Client: Which surface does the binder cover on this target, a response regulator from Caulobacter?

Consultant: A largely nonpolar patch formed by two helices and nearby loops, with charged side chains around its rim. All structures and binding effects here are computed rather than measured.

Client: The target sequence is: MARILIVDDDELLRQVYASALDGAGHYTEEAEHGGRAIEKLERVAFDLVLIDLLMPVREGIETIMEVKRRWPSVKVIAVSAGAGRLHPGTLLDLASGLGADETLMKPASRDVLLTSVARQLRE

The starting design, a 79-residue minibinder, is: SDDEDDEEEREQLKLLVRMITTLLELAKKMDPDDEDDRKMKKKLVKLARKFYKELKKSKDEYAKIMAKILIKMFEEVLN

Structure prediction before any mutation:
């Protein structure tokens, strides 16, 4: 299984994601913002980062870019709430342009989350 | 048509503007002497243009005002 970092300012959502991933046999750590995420990445090797793209959006963008620059082998799944005229396709384009490996809509169901993580860890 | 739909639309436009301004500010910080930064700048500007086109579709007064301001930011990044 893998070591996964969950980056989101929503504590309840982080706990839901952590519970799902722990139940699938992954090791998880949490960060409430991008700065803390970078500190953890500097200390411990992770296989995947699950990150809120709109956390706030400047910090989400900056964190994705920094993770892919400094740890290019770490997989990044960007999670975002839908935004009306900013349909998932638009947010996927942003995440892909920043280097994210996959984007999920918030809230992601357990099955969607686990399937996406498994896909990224196989690649 | 209720106030909830109009308020949500304005919040979406604000998010779109924050995305565009963030991309342009990061693009402006890219080191022109670094090859990776030049490539990243091109990607950031391309994304910002894509989102700018979405902003320009709106008839909302906020979107119109911000579109004019953003033209200046594009000029600064590209020069």
């Amino acid at each position: 299984m893998a070591r996964i970092l969950i980056v989101d300012d929503d504590e309840l959502l982080r706990q839901v994601y952590a519970s799902a991933l722990d139940g699938a046999g992954h090791y998880t750590e949490e960060a409430e913002h991008g700065g803390r995420a970078i500190e953890k990445l500097e200390r411990v090797a992770f296989d995947l980062v699950l990150i809120d793209l709109l956390m706030p959006v400047r910090e989400g963008i900056e964190t994705i870019m920094e993770v892919k620059r400094r740890w290019p082998s770490v997989k990044v799944i960007a999670v975002s709430a839908g935004a009306g005229r900013l349909h998932p396709g638009t947010l996927l384009d942003l995440a892909s342009g920043l280097g994210a490996d996959e984007t999920l809509m918030k809230p992601a169901s357990r099955d969607v989350l686990l399937t996406s993580v498994a896909r990224q860890l196989r690649e | 048509s209720d106030d909830e739909d109009d308020e949500e639309e304005r919040e979406q436009l604000k998010l779109l503007v924050r995305m565009i301004t963030t991309l342009l500010e990061l693009a402006k910080k890219m080191d022109p002497d670094d090859e990776d930064d030049r490539k990243m700048k091109k990607k950031l500007v391309k994304l910002a243009r894509k989102f700018y086109k979405e902003l320009k579709k709106s008839k909302d007064e906020y979107a119109k005002i911000m579109a004019k301001i953003l033209i200046k930011m594009f000029e600064e990044v590209l020069n």

How do they meet?

Consultant: The binder's first helix lies across target Val57, Ile61, Leu86, Leu91 and Leu94, and its second reaches Met65, Thr90 and Gly97. Binder Glu25 and Lys50 form salt bridges with target Arg58 and Asp93. Each round is compared with the reference, the best design so far.

Client: What happens with Met40Ile and Lys43Arg together?

Consultant: In the binder's second helix, Met40 rests against target Met65, and Lys43 grazes target Gly97. The pair is predicted to bind worse, so the starting design stays. No reliable bound arrangement emerges, and the loss cannot be assigned to either mutation.

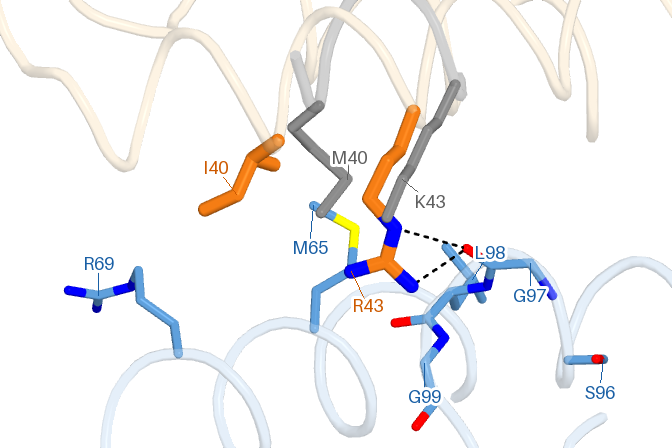
Met40Ile and Lys43Arg near target Met65, Gly97 and Leu98, with old side chains gray, new ones orange and target residues blue. Here and below, any dashes link polar atoms that lie close in one sampled model; the description keeps to bonds found in a majority of the models.

Client: What about Met19Ile?

Consultant: Met19, in the first helix, contacts target Leu91 and Leu94. Predicted affinity is higher, and this becomes the reference. Isoleucine keeps Leu94 and trades Leu91 for Val57, which binder Arg18 now touches too. A stiffer, branched side chain may fit this nonpolar patch with less freedom to lose.

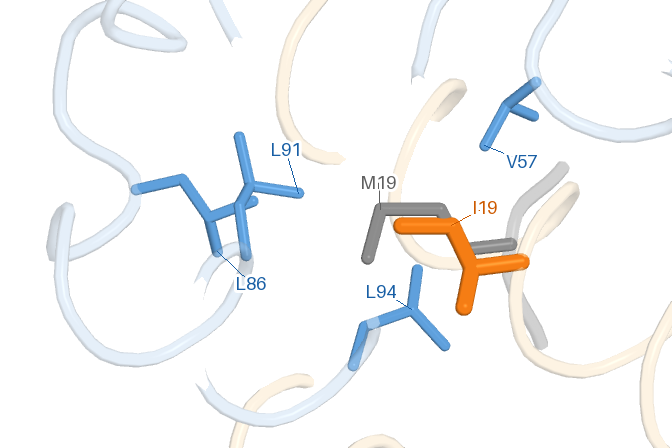
Met19Ile with target Val57, Leu86, Leu91 and Leu94.

Client: And Leu23Tyr, one helical turn along?

Consultant: Leu23 also leans on target Leu94. The result is a large predicted loss, so leucine stays. The model cannot place this binder with confidence. Plausibly, a bulky ring with a polar tip is too much for a snug, oily site.

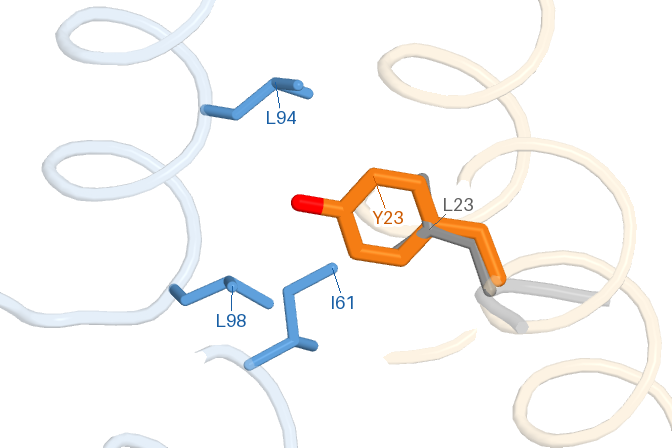
Leu23Tyr with target Ile61, Leu94 and Leu98.

Client: How does Arg18Thr fare?

Consultant: Arg18 lies against target Val57. Predicted binding is about the same, and the reference stands. Threonine still reaches Val57, so that contact seems not to need a long chain. Binder Leu15 loses target Leu54, while binder Lys29 no longer sits near the like charge of target Arg58.

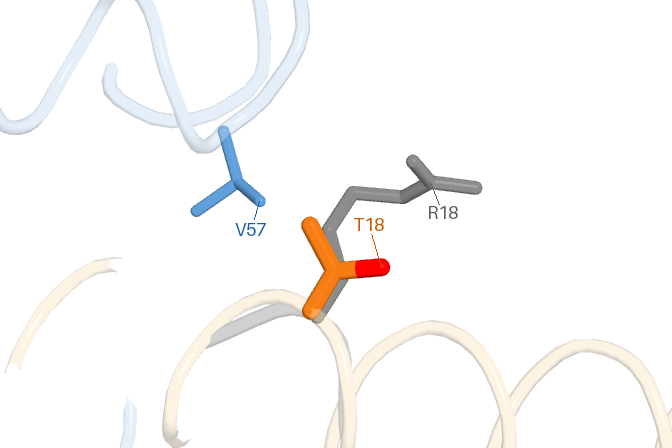
Arg18Thr beside target Val57.

Client: What do Leu26Met and Leu47Pro do as a pair?

Consultant: Binder Leu26 touches target Glu62, and Leu47, in the second helix, covers target Gly97. The pair comes out behind in the prediction and is dropped. Met26 shifts to target Ile61 and Met65, and Pro47 to Leu94, which binder Ile19 loses. Proline tends to disrupt helices, making it the likelier cause, though this round cannot separate the two.

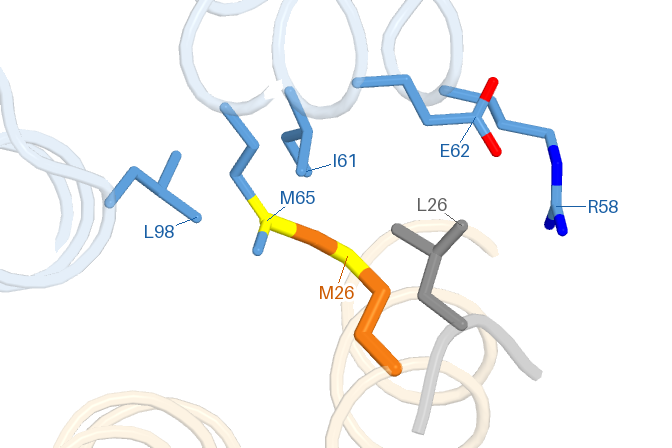
Leu26Met with target Arg58, Ile61, Glu62 and Met65.

Client: What of Glu75Lys?

Consultant: Glu75 sits in the third helix, with no lasting target contact. The prediction is essentially unchanged, and the mutation is not kept. Lysine finds no partner either, which probably explains why reversing the charge matters so little, even though binder Leu15 slips off target Leu54.

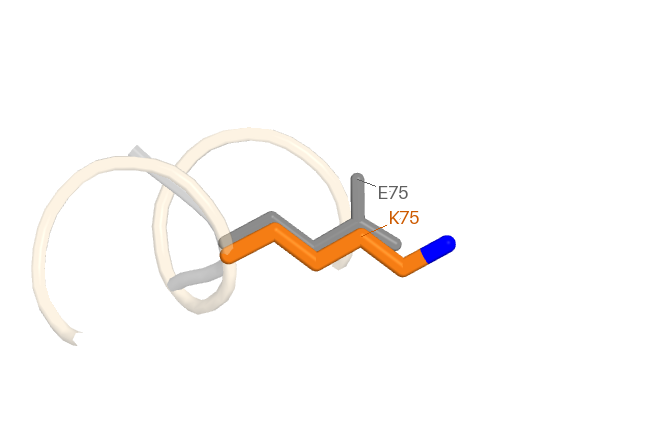
Glu75Lys, with no target residue close enough to draw.

Client: Suppose Gln12Ala is combined with Leu26His?

Consultant: In the reference, Gln12 brushes the target loop from Gly84 to Leu86, and Leu26 contacts target Glu62. The combination is computed to be favorable, and both mutations carry forward. Ala12 only skims the loop, while His26 hydrogen-bonds to Glu62 and touches Met65.

Binder Glu9 gains a salt bridge to target Arg85, and binder Thr22 a hydrogen bond to Arg58. Binder Met40 leaves Met65, and Lys29 is clear of Arg58. Histidine may suit an acidic neighbor, and alanine may give the loop room, but neither mutation can be credited alone.

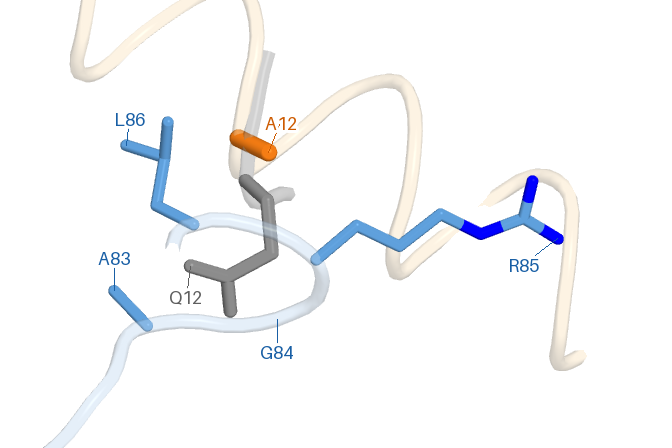
Gln12Ala beside target Ala83, Gly84, Arg85 and Leu86.

Client: What does Phe51Glu do?

Consultant: Phe51, in the second helix, lies over target Thr90 and Leu94. Predicted affinity is lower, so phenylalanine remains. Glutamate hardly reaches either residue, binder Leu47 loses Leu94, and the Glu9 salt bridge goes. A charged group is probably a poor substitute for a ring covering nonpolar surface.

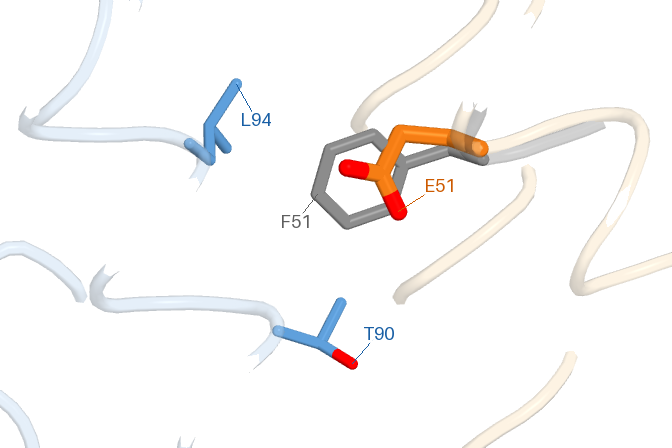
Phe51Glu with target Thr90 and Leu94.

Client: And Leu47Ser?

Consultant: Leu47 now spans target Leu94, Gly97 and Leu98. The mutation is computed to be unfavorable and is set aside. Serine only grazes Leu94, and binder Ile19 loses that residue. Glycine leaves a hollow in the target helix, which a small polar side chain presumably cannot fill.

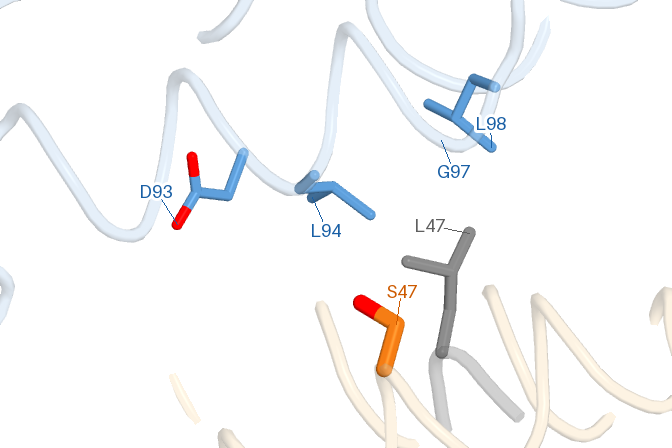
Leu47Ser with target Asp93, Leu94, Gly97 and Leu98.

Client: How about Lys43Thr?

Consultant: Lys43 makes only glancing contact with target Gly97. This design comes out ahead in the prediction and is the new reference. Threonine touches Gly97 just as lightly, while binder Leu15, some distance away, gains target Leu91. The local contacts do not explain the gain.

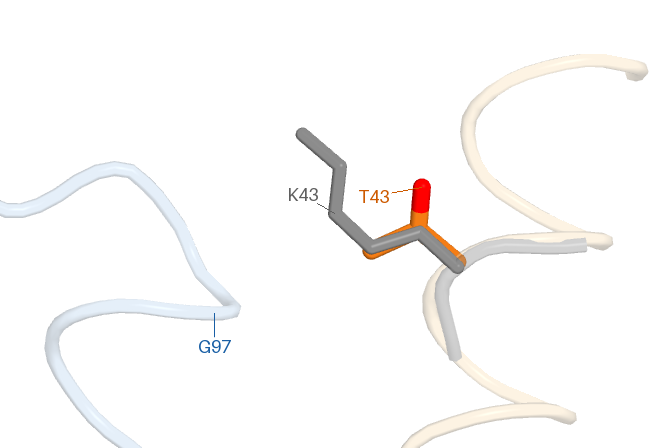
Lys43Thr near target Gly97.

Client: What happens with Leu47Arg?

Consultant: Here Leu47 sits against target Gly97 and Leu98. The variant is predicted to bind far worse, and leucine is retained. Arginine contacts Leu94 instead. Some contacts appear elsewhere, but binder Ile19 loses target Leu94 and binder Leu15 loses Leu91. With the serine and proline variants, this suggests the site needs a nonpolar, helix-friendly side chain, and length alone will not do.

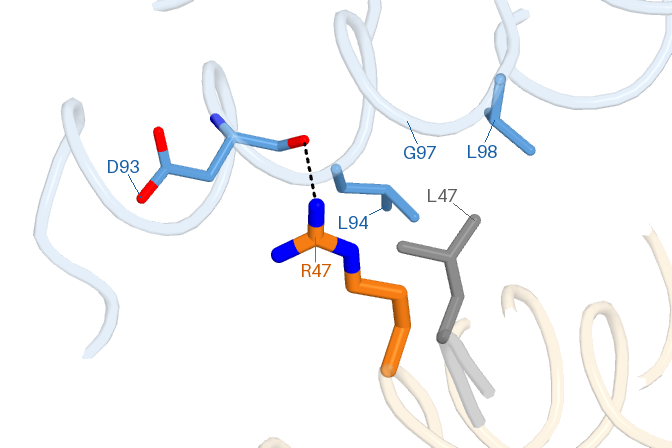
Leu47Arg with target Asp93, Leu94, Gly97 and Leu98.

Client: And Glu25Ala with Leu44Asp?

Consultant: Binder Glu25 forms a salt bridge with target Arg58, and binder Leu44 nestles against target Met65. Predicted affinity is much lower, and neither mutation is kept. No dependable complex is modelled. Removing a charge pair and putting an acid against methionine could each hurt, but their shares are unknown.

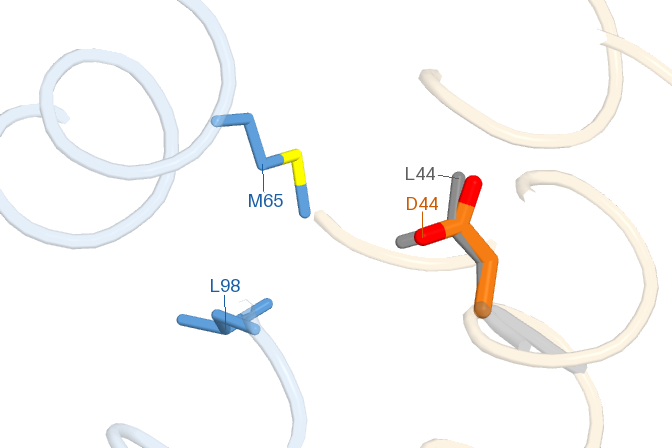
Leu44Asp with target Met65 and Leu98.

Client: What does Arg18Thr do on the current reference?

Consultant: Arg18 still touches target Val57. This time there is a predicted gain, and threonine is adopted. It keeps Val57, and binder Ile19 adds target Ile61. The shorter side chain may let the helix settle closer. Since the same mutation was neutral earlier, its value seems to depend on the rest of the design.

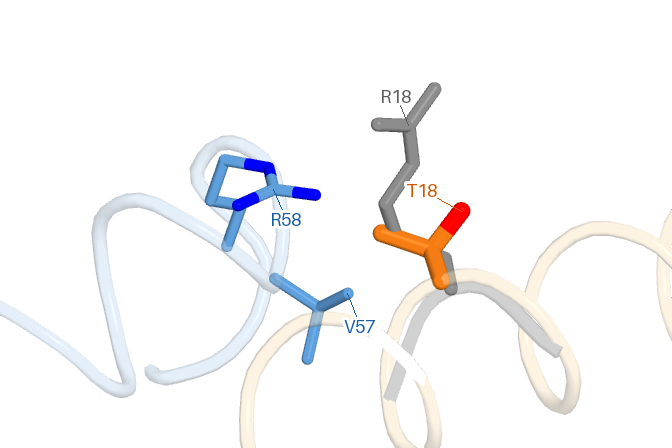
Arg18Thr with target Val57 and Arg58.

Client: What about Ile20Val?

Consultant: Ile20, in the first helix, has no persistent contact with the target. The variant is predicted to bind better and takes over as the reference. Valine makes no steady contact either, and binder Ile19 loses target Ile61. The contacts give no explanation, though a change in the binder's internal packing is possible.

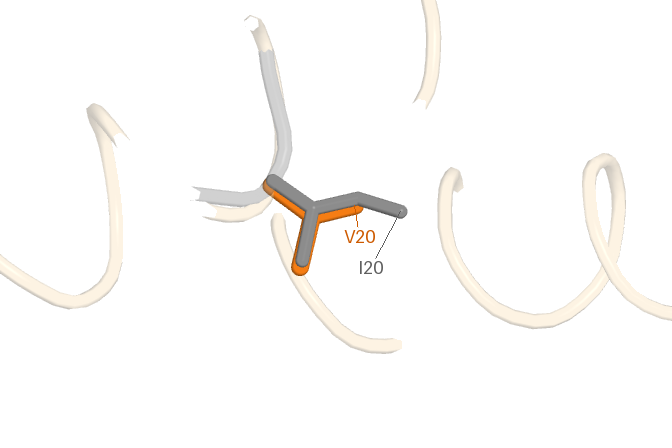
Ile20Val, with no target residue near enough to show.

Client: And Asp60Met?

Consultant: Asp60 is in a binder loop and holds no stable target contact. Predicted affinity hardly moves, so aspartate stays. Methionine does not engage the target either, and a nonpolar side chain presumably adds little with nothing there to cover.

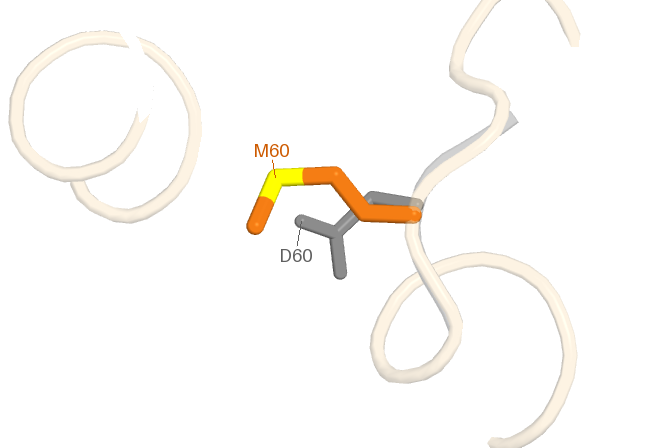
Asp60Met, with no target residue within drawing range.

Client: How do Leu15Val and Thr43Lys fare together?

Consultant: Leu15 contacts target Leu54, Val57, Leu86 and Leu91, while Thr43 skims Gly97. The pair comes out level in the prediction and is not adopted. Val15 keeps Leu86 and otherwise touches only Ala83, and Lys43 still skims Gly97. Binder Glu11 gains Ala83 and a hydrogen bond to the Gly84 backbone, while binder Glu54 loses its salt bridge to target Arg85. These changes may offset one another.

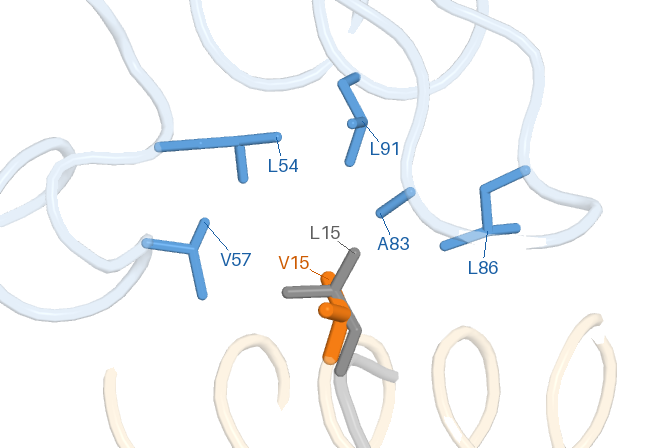
Leu15Val with target Leu54, Val57, Ala83, Leu86 and Leu91.

Client: What does Lys50Ala do?

Consultant: Lys50, in the second helix, pairs with target Asp93. The outcome is a predicted loss, so lysine remains. Alanine has no steady target contact and no other contacts change, which points to the missing salt bridge as the cause.

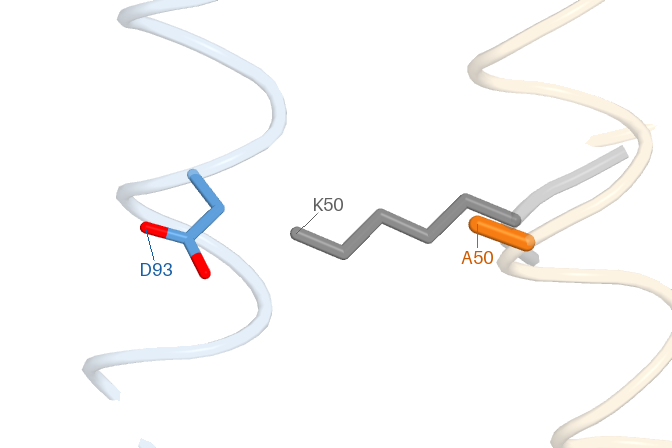
Lys50Ala beside target Asp93.

Client: And Glu8Ala?

Consultant: Glu8, early in the first helix, rests on target Gly84. Computed binding is much the same, and the reference is unchanged. Alanine keeps that contact, suggesting the acidic group contributes little here.

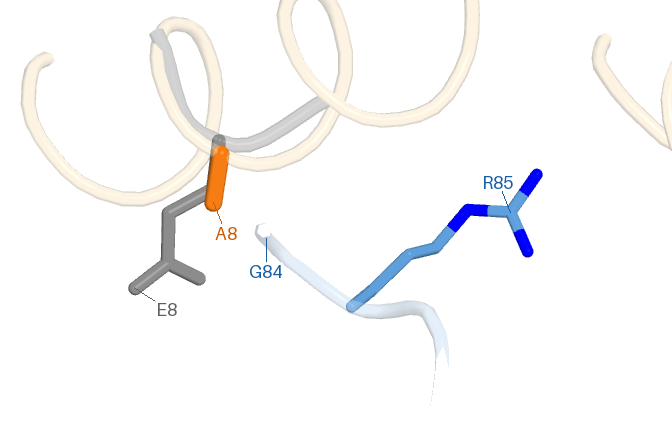
Glu8Ala near target Gly84 and Arg85.

Client: Which design is best overall?

Consultant: The one carrying Gln12Ala, Arg18Thr, Met19Ile, Ile20Val, Leu26His and Lys43Thr. It is predicted to bind far better than the starting design, with a confidently modelled interface.

Its sequence is: SDDEDDEEEREALKLLVTIVTTLLEHAKKMDPDDEDDRKMKKTLVKLARKFYKELKKSKDEYAKIMAKILIKMFEEVLN

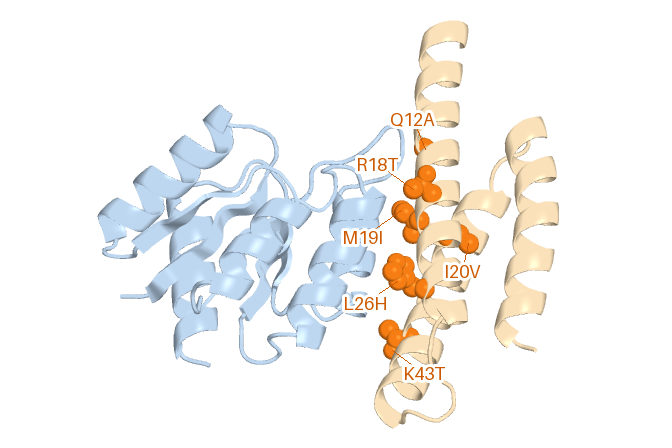
The final complex, with the target pale blue, the binder pale orange and side chains that differ from the start as orange spheres.

Client: So what does this target want from a binder?

Consultant: The predictions favor a closely fitted nonpolar center around target Leu94, supplied by binder Ile19, Leu23, Leu47 and Phe51. Branched isoleucine suits position 19, leucine suits 23 and 47, and the aromatic ring suits 51. Binder Leu15 and Leu16 extend this cover to target Leu86, and Leu44 to Met65.

At the rim, they favor complementary polar groups, most clearly binder Lys50 opposite target Asp93. Binder Glu25 and Thr22 meet target Arg58, His26 meets Glu62, and Glu9 and Glu54 meet Arg85, though none of those is tested alone. Compact residues at binder positions 12, 18, 20 and 43 feature in the predicted gains, but the reasons are less certain. The mutations at 8, 60 and 75 make little computed difference.

The predictions argue against tyrosine at 23, serine or arginine at 47, glutamate at 51 and removing the lysine at 50. Proline at 47 and aspartate at 44 also look best avoided, although each appears only alongside another mutation.